# Tuning a helical minibinder against a RelE/StbE family toxin

Target, a RelE/StbE family addiction module toxin from Bacilli (possibly one domain of it): MNEYRIEVSESAQNDLREIVRYIQTDLTSPGTAEHFLDGIEKMLEQLAFMPQKFQYVRDDYLASKEYRYTRYKSYLIFYTVDDNHHFVYIHRILNSSRQWEYLI

Starting minibinder, 76 residues: MSKAEKALKKGASPVEIAKAAIEDARDILAEAKKIYSKYLKKNIKSKKEAQKRFDKFDEEASDIQILLLELYVKLQ

The site spans target helices and a neighboring strand. Hydrophobic target residues, including I6, V8, L16, V20, L37, I40 and L44, are accompanied by basic R17 and R21 and acidic E34, D38, E41 and E45. The binder meets them with its second and third helices.

All structures and binding outcomes here are computed, and only experiments could confirm them. Each candidate is built on and compared with the reference, the best design so far.

## Q to M at position 76

Q: The binder's terminal Q76 rests against target R5. Is a mutation to M predicted to be better, worse or a tie?

A: Worse. M76 reaches target I6, L44 and E45, but binder V73 loses target L44. Methionine may compete for a surface that is already covered. The starting design remains the reference.

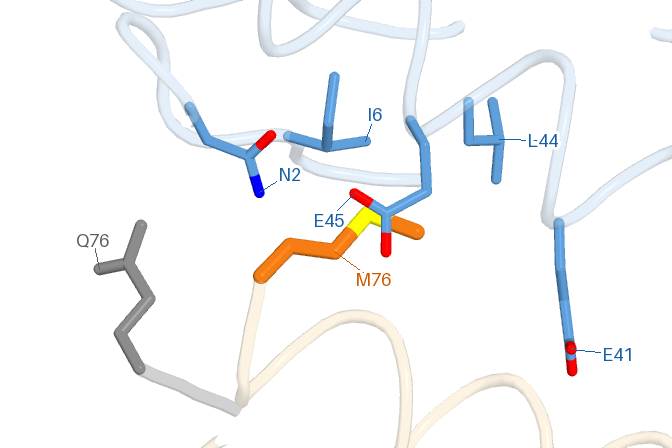
Q to M at position 76 near target I6, L44 and E45, with the old side chain gray, the new one orange and target residues blue. The close-ups each come from a single predicted structure, whose polar contacts are dashed; only those that persist from model to model count as bonds in the text.

## A to V at position 61, S to L at 62, E to A at 70

Q: Binder A61 has no steady contact, while S62 and E70 hydrogen-bond to target Q24 and Q13, respectively. Should this candidate be expected to gain binding?

A: Yes, it gains predicted binding and becomes the reference. L62 lies against target R17 and V20, A70 meets target V8, and V61 still has no steady partner. Added hydrophobic contact plausibly outweighs the lost hydrogen bonds, though no single mutation can be credited.

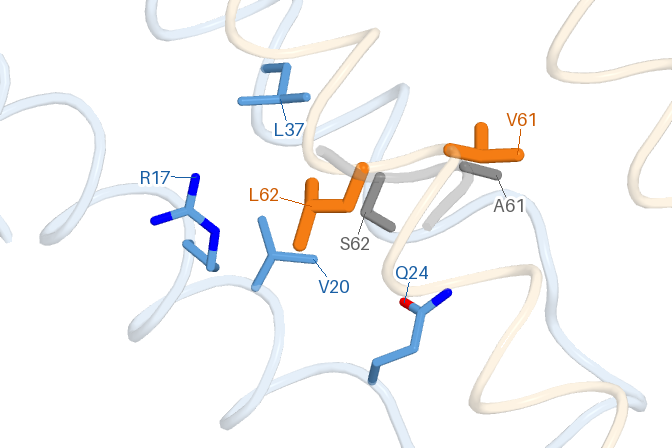
S to L at position 62 and A to V at 61, with target R17, V20 and Q24.

## L to F at position 67

Q: Binder L67 only grazes target Q13. Would modelled binding be better or worse with F?

A: Worse, apparently. F67 also just grazes that residue, while binder A30 and Q65 lose their packing and hydrogen bond, respectively, with target E34. The ring's own contacts do not explain the decline.

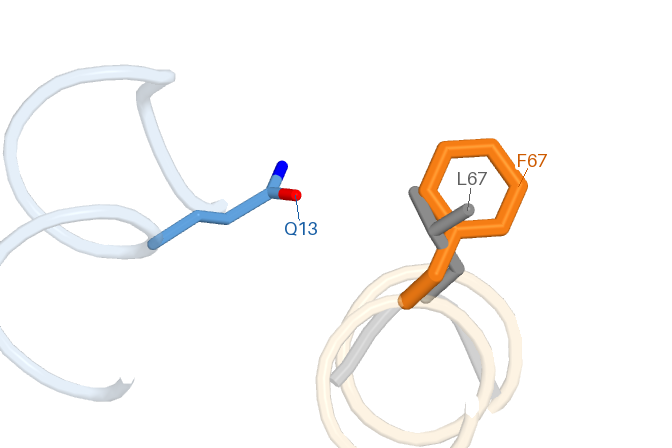
L to F at position 67, with target Q13.

## I to T at position 66, Q to N at 76

Q: Binder I66 nestles among target Q13, L16, R17 and L37. Binder Q76 touches target R5 and hydrogen-bonds to the backbone of target E3. Is this candidate predicted to out-bind the reference?

A: No, it falls far short. T66 keeps only target L16 and R17, and N76 touches target E3 without the hydrogen bond. Small, polar threonine probably fills a hydrophobic spot poorly, although either mutation could contribute.

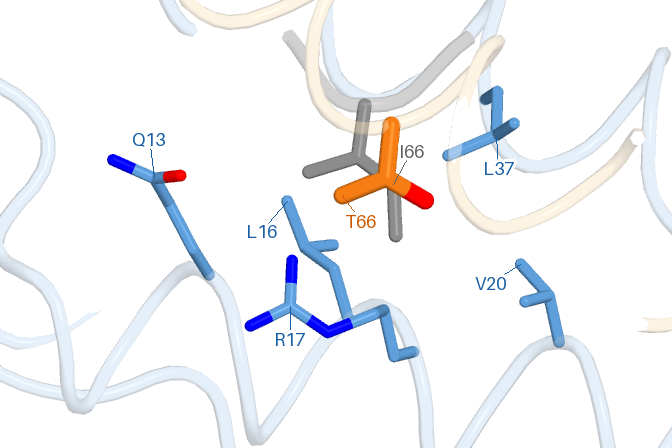
I to T at position 66, with target Q13, L16, R17 and L37.

## R to F at position 26, Q to N at 65

Q: Binder R26 forms a salt bridge with target E41, and binder Q65 hydrogen-bonds to target E34. Would these mutations be a computed gain or loss for binding?

A: A large loss. F26 finds no steady partner, N65 only brushes target E34 and L37, and the binder shifts on the target. Removing a positive charge and shortening a hydrogen-bonding side chain together may loosen its hold on the acidic surface.

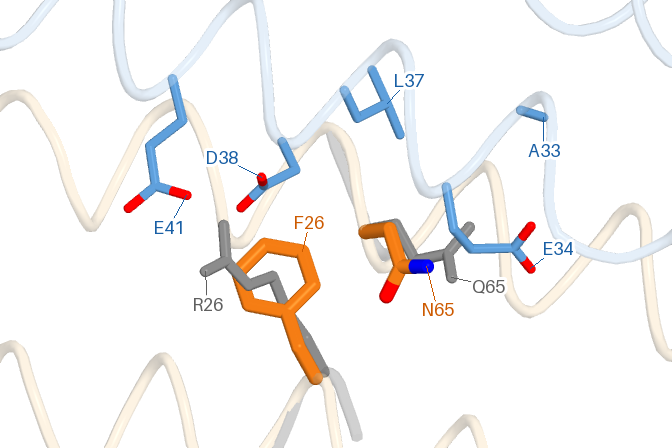
R to F at position 26 and Q to N at 65, with target E34, L37 and E41.

## K to R at position 19, I to V at 66, L to F at 69

Q: Binder K19 pairs with target E45, binder I66 contacts target Q13, L16, R17 and L37, and binder L69 covers target L37, I40 and E41. Which tag fits the prediction: better, worse or tie?

A: Worse, by a wide margin. R19 adds a salt bridge to target E3 and F69 spreads onto target V8, L16 and L44, but V66 loses target L37. Broader contact may not make up for a poorer fit, though the mutations' effects cannot be separated.

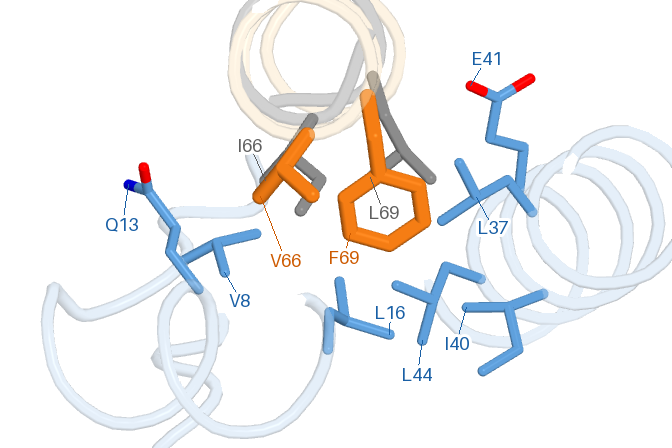
L to F at position 69 and I to V at 66, with target V8, L16, L37 and L44.

## S to I at position 37, L to F at 69

Q: Binder S37 hydrogen-bonds to the backbone of target L27, and binder L69 sits on target L37, I40 and E41. Should this count as a predicted gain-of-binding candidate?

A: No, it is predicted to lose binding. Binder I37 trades the hydrogen bond for packing, and F69 adds target L16 and L44. Binder I66, although unchanged, loses target L37. The bulky ring may disturb that neighbor, but the missing hydrogen bond could also matter.

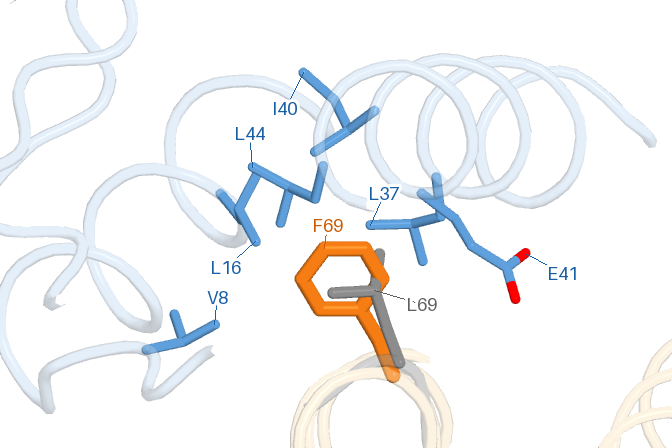
L to F at position 69, with target L16, L37, I40 and L44.

## R to K at position 26, Y to K at 72

Q: Binder R26 pairs with target E41, and binder Y72 leans on target E41 and E45. Would the binder be expected to bind better or worse with both lysines?

A: Better, and this becomes the reference. K26 keeps its salt bridge, while K72 forms salt bridges with both glutamates, although binder K19 loses target E45. Positive charge likely suits this acidic patch better than an aromatic ring, but neither mutation is tested alone.

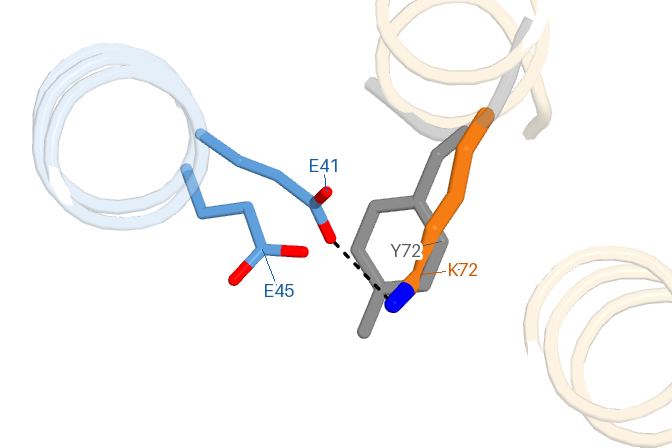
Y to K at position 72, with target E41 and E45.

## Q to G at position 65, V to A at 73

Q: Binder Q65 now only skims target E34 and L37, while binder V73 contacts target I6 and L44. Can this candidate out-bind the reference in the prediction?

A: No, it ties, so the reference stands. G65 has no steady contact. A73 loses target L44 but stays on target I6, adding a hydrogen bond between their backbones. That bond may offset the reduced packing.

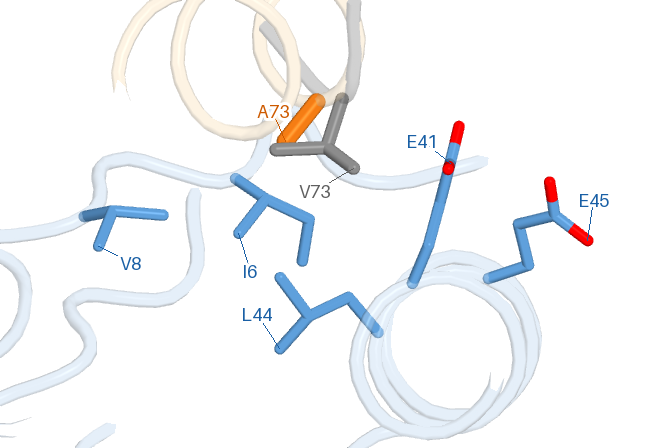
V to A at position 73, with target I6 and L44.

## I to P at position 66, L to I at 67

Q: Binder I66 fits against target Q13, L16, R17 and L37, while binder L67 hardly reaches target Q13 and R17. Is a gain or a loss of binding expected?

A: A loss. P66 gives up target L37, and I67 remains peripheral. Proline lacks the backbone NH that helices use for hydrogen bonding, so helix strain may add to the lost packing.

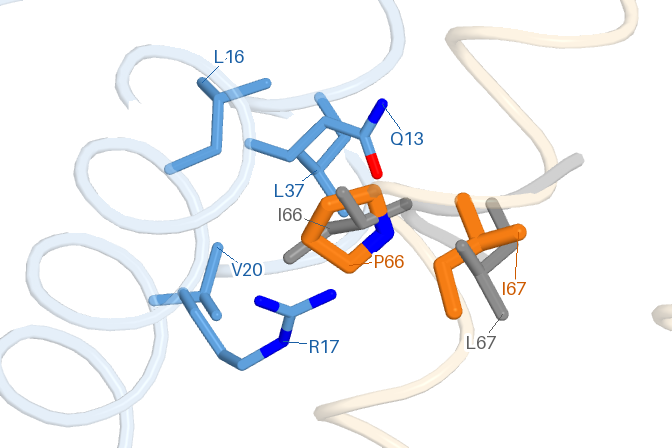
I to P at position 66 and L to I at 67, with target Q13, L16, R17 and L37.

## E to R at position 23, L to I at 62

Q: Binder E23 sits near the like-charged target E41, and binder L62 now spans target V20, Q24, A33 and E34. Is the computed verdict better, worse or tie?

A: Worse. R23 forms salt bridges with target D38 and E41, but I62 retains only target V20, and binder D63 loses its salt bridge to target R21. Isoleucine branches closer to the backbone, and its reduced coverage may cost more than the new charge pairs return.

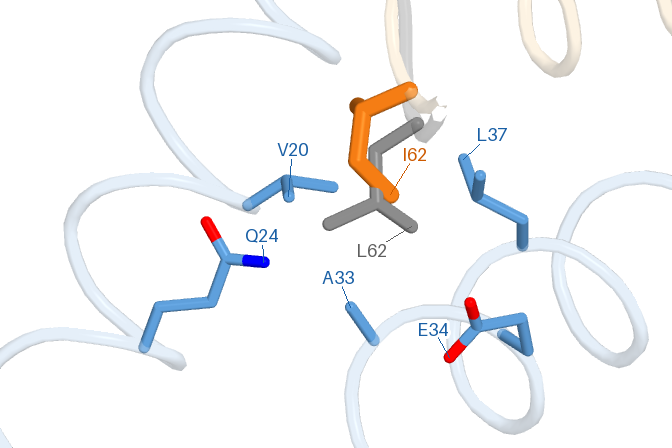
L to I at position 62, with target V20, Q24, A33 and E34.

## E to N at position 23, E to N at 59

Q: Binder E23 lies near target E41, and binder E59 forms a salt bridge with target R21. Should neutralizing both be expected to gain binding?

A: No, predicted binding is about the same. N23 grazes target E41, N59 touches target R21 without a salt bridge, and binder K26 picks up target D38. Relieved repulsion may balance lost attraction, or both may matter little.

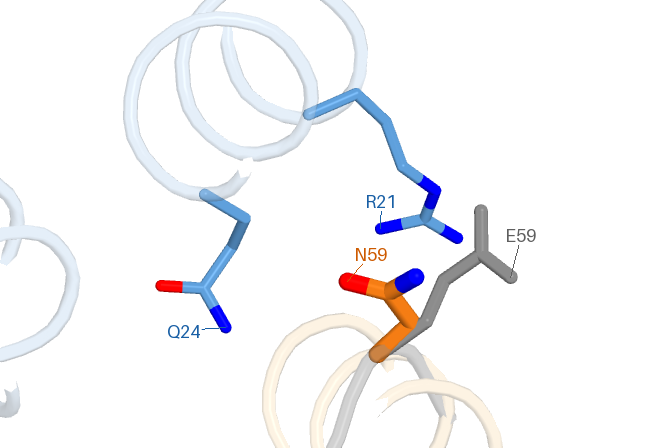
E to N at position 59, with target R21 and Q24.

## E to R at position 59

Q: Binder E59 lies against target R21 and pairs with its charge. Would modelled binding be better or worse after a charge reversal?

A: Neither, it should be similar. R59 still lies against target R21 despite their like charges. The original salt bridge apparently contributes little, perhaps because water screens it.

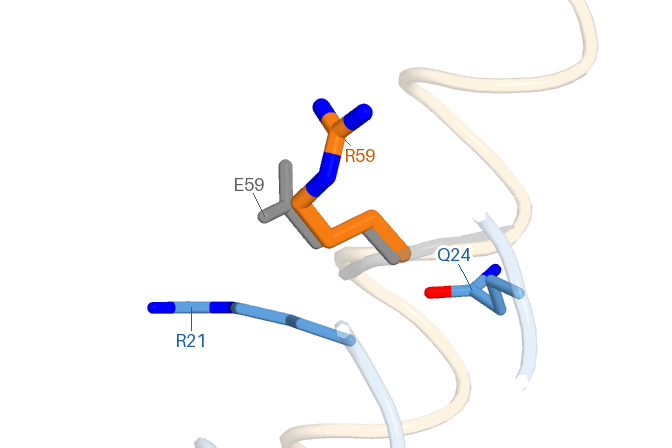
E to R at position 59, with target R21 and Q24.

## L to A at position 62, D to A at 63, A to K at 70

Q: Binder L62 covers target V20, Q24, A33 and E34, binder D63 pairs with target R21, and binder A70 touches target V8. Is this candidate expected to out-bind the reference?

A: No, it falls short. A62 keeps only target V20, A63 merely brushes target R17, and K70 contacts target Q13 in place of V8. Reduced coverage at binder position 62 again accompanies a decline, though any of these mutations could be responsible.

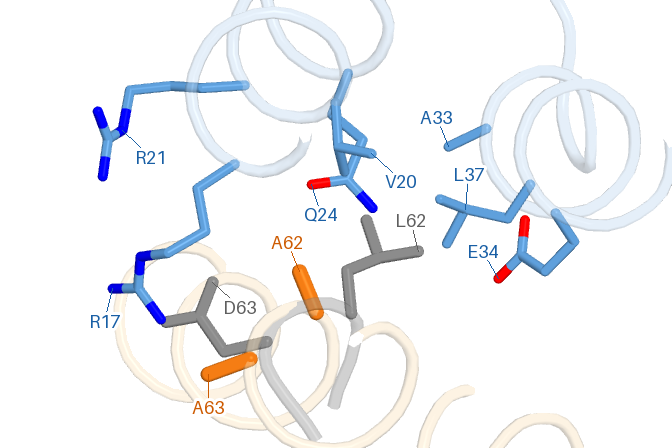
L to A at position 62 and D to A at 63, with target R17, V20, R21 and Q24.

## K to P at position 45, E to R at 59, K to S at 74

Q: Binder K45, in a loop, has no steady target contact, while E59 and K74 form salt bridges with target R21 and E7, respectively. Would these mutations be a predicted gain or loss?

A: Neither one, and the reference is kept. P45 has no steady partner, R59 stays against target R21, and S74 skims target R5 and I6. Both salt bridges seem dispensable in this combination.

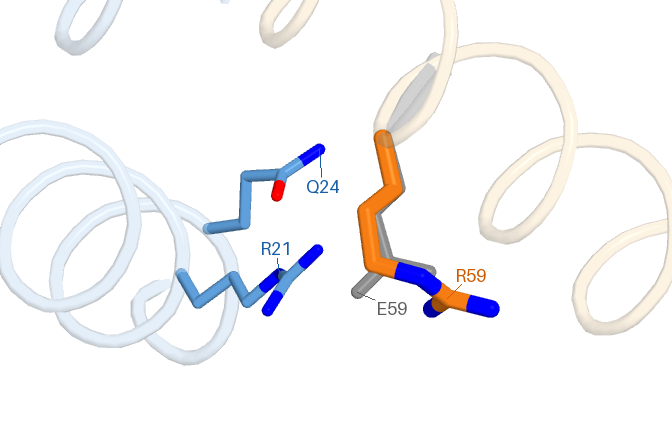
E to R at position 59, shown beside target R21 and Q24.

## Q to R at position 65

Q: Binder Q65 makes only glancing contact with target E34 and L37. Does R earn a predicted tag of better, worse or tie?

A: Better, and it becomes the reference. R65 lies along target E34 and forms a salt bridge with target D38, which binder K26 now also engages. This lone mutation earns the credit, probably because its long, positive side chain complements the acidic surface.

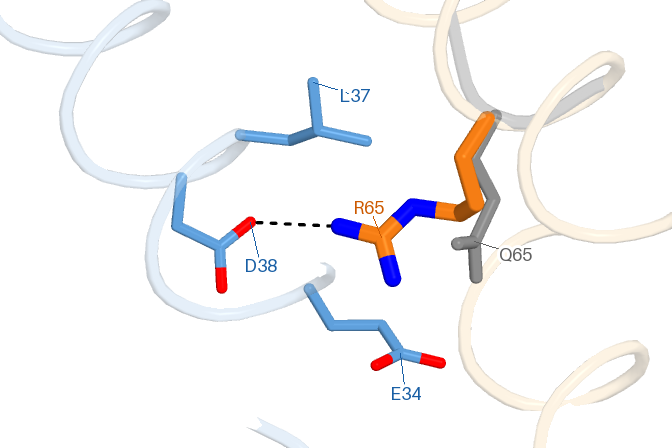
Q to R at position 65, with target E34, L37 and D38.

## What the target wants from a binder

The last candidate is the best overall, with predicted binding far better than the start. It carries A to V at position 61, S to L at 62, E to A at 70, R to K at 26, Y to K at 72 and Q to R at 65.

Final sequence: MSKAEKALKKGASPVEIAKAAIEDAKDILAEAKKIYSKYLKKNIKSKKEAQKRFDKFDEEVLDIRILLLALKVKLQ

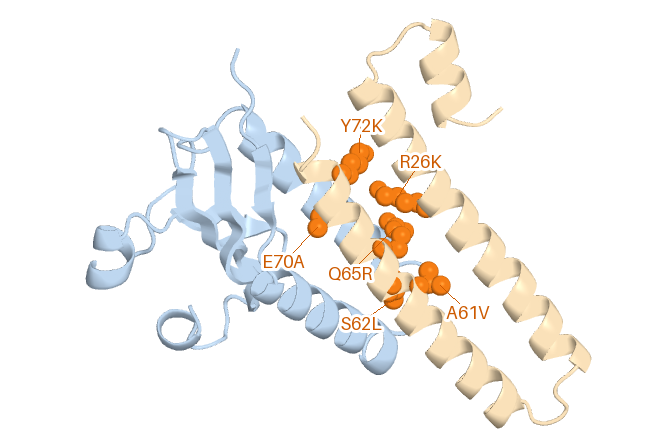
The final complex, with the target pale blue, the binder pale orange and side chains that differ from the start as orange spheres.

The predictions favor an aliphatic stripe along the binder's third helix: L62 over target V20 and A33, I66 against target L16 and L37, L69 on target L37 and I40, a small A70 by target V8, and V73 on target I6. They also favor positive side chains at binder positions 26, 65 and 72, facing target E34, D38, E41 and E45. The charge at binder position 59 appears unimportant, and A73 and S74 are tolerated in the combinations tried.

The predictions disfavor F at binder position 67 and M at 76. From combined mutations, and so less certainly, they also disfavor I or A at 62, T, V or P at 66, and F at 26 or 69. Overall, they favor a closely fitted hydrophobic center without extra bulk, bordered by positive charges that reach the target's acidic helix.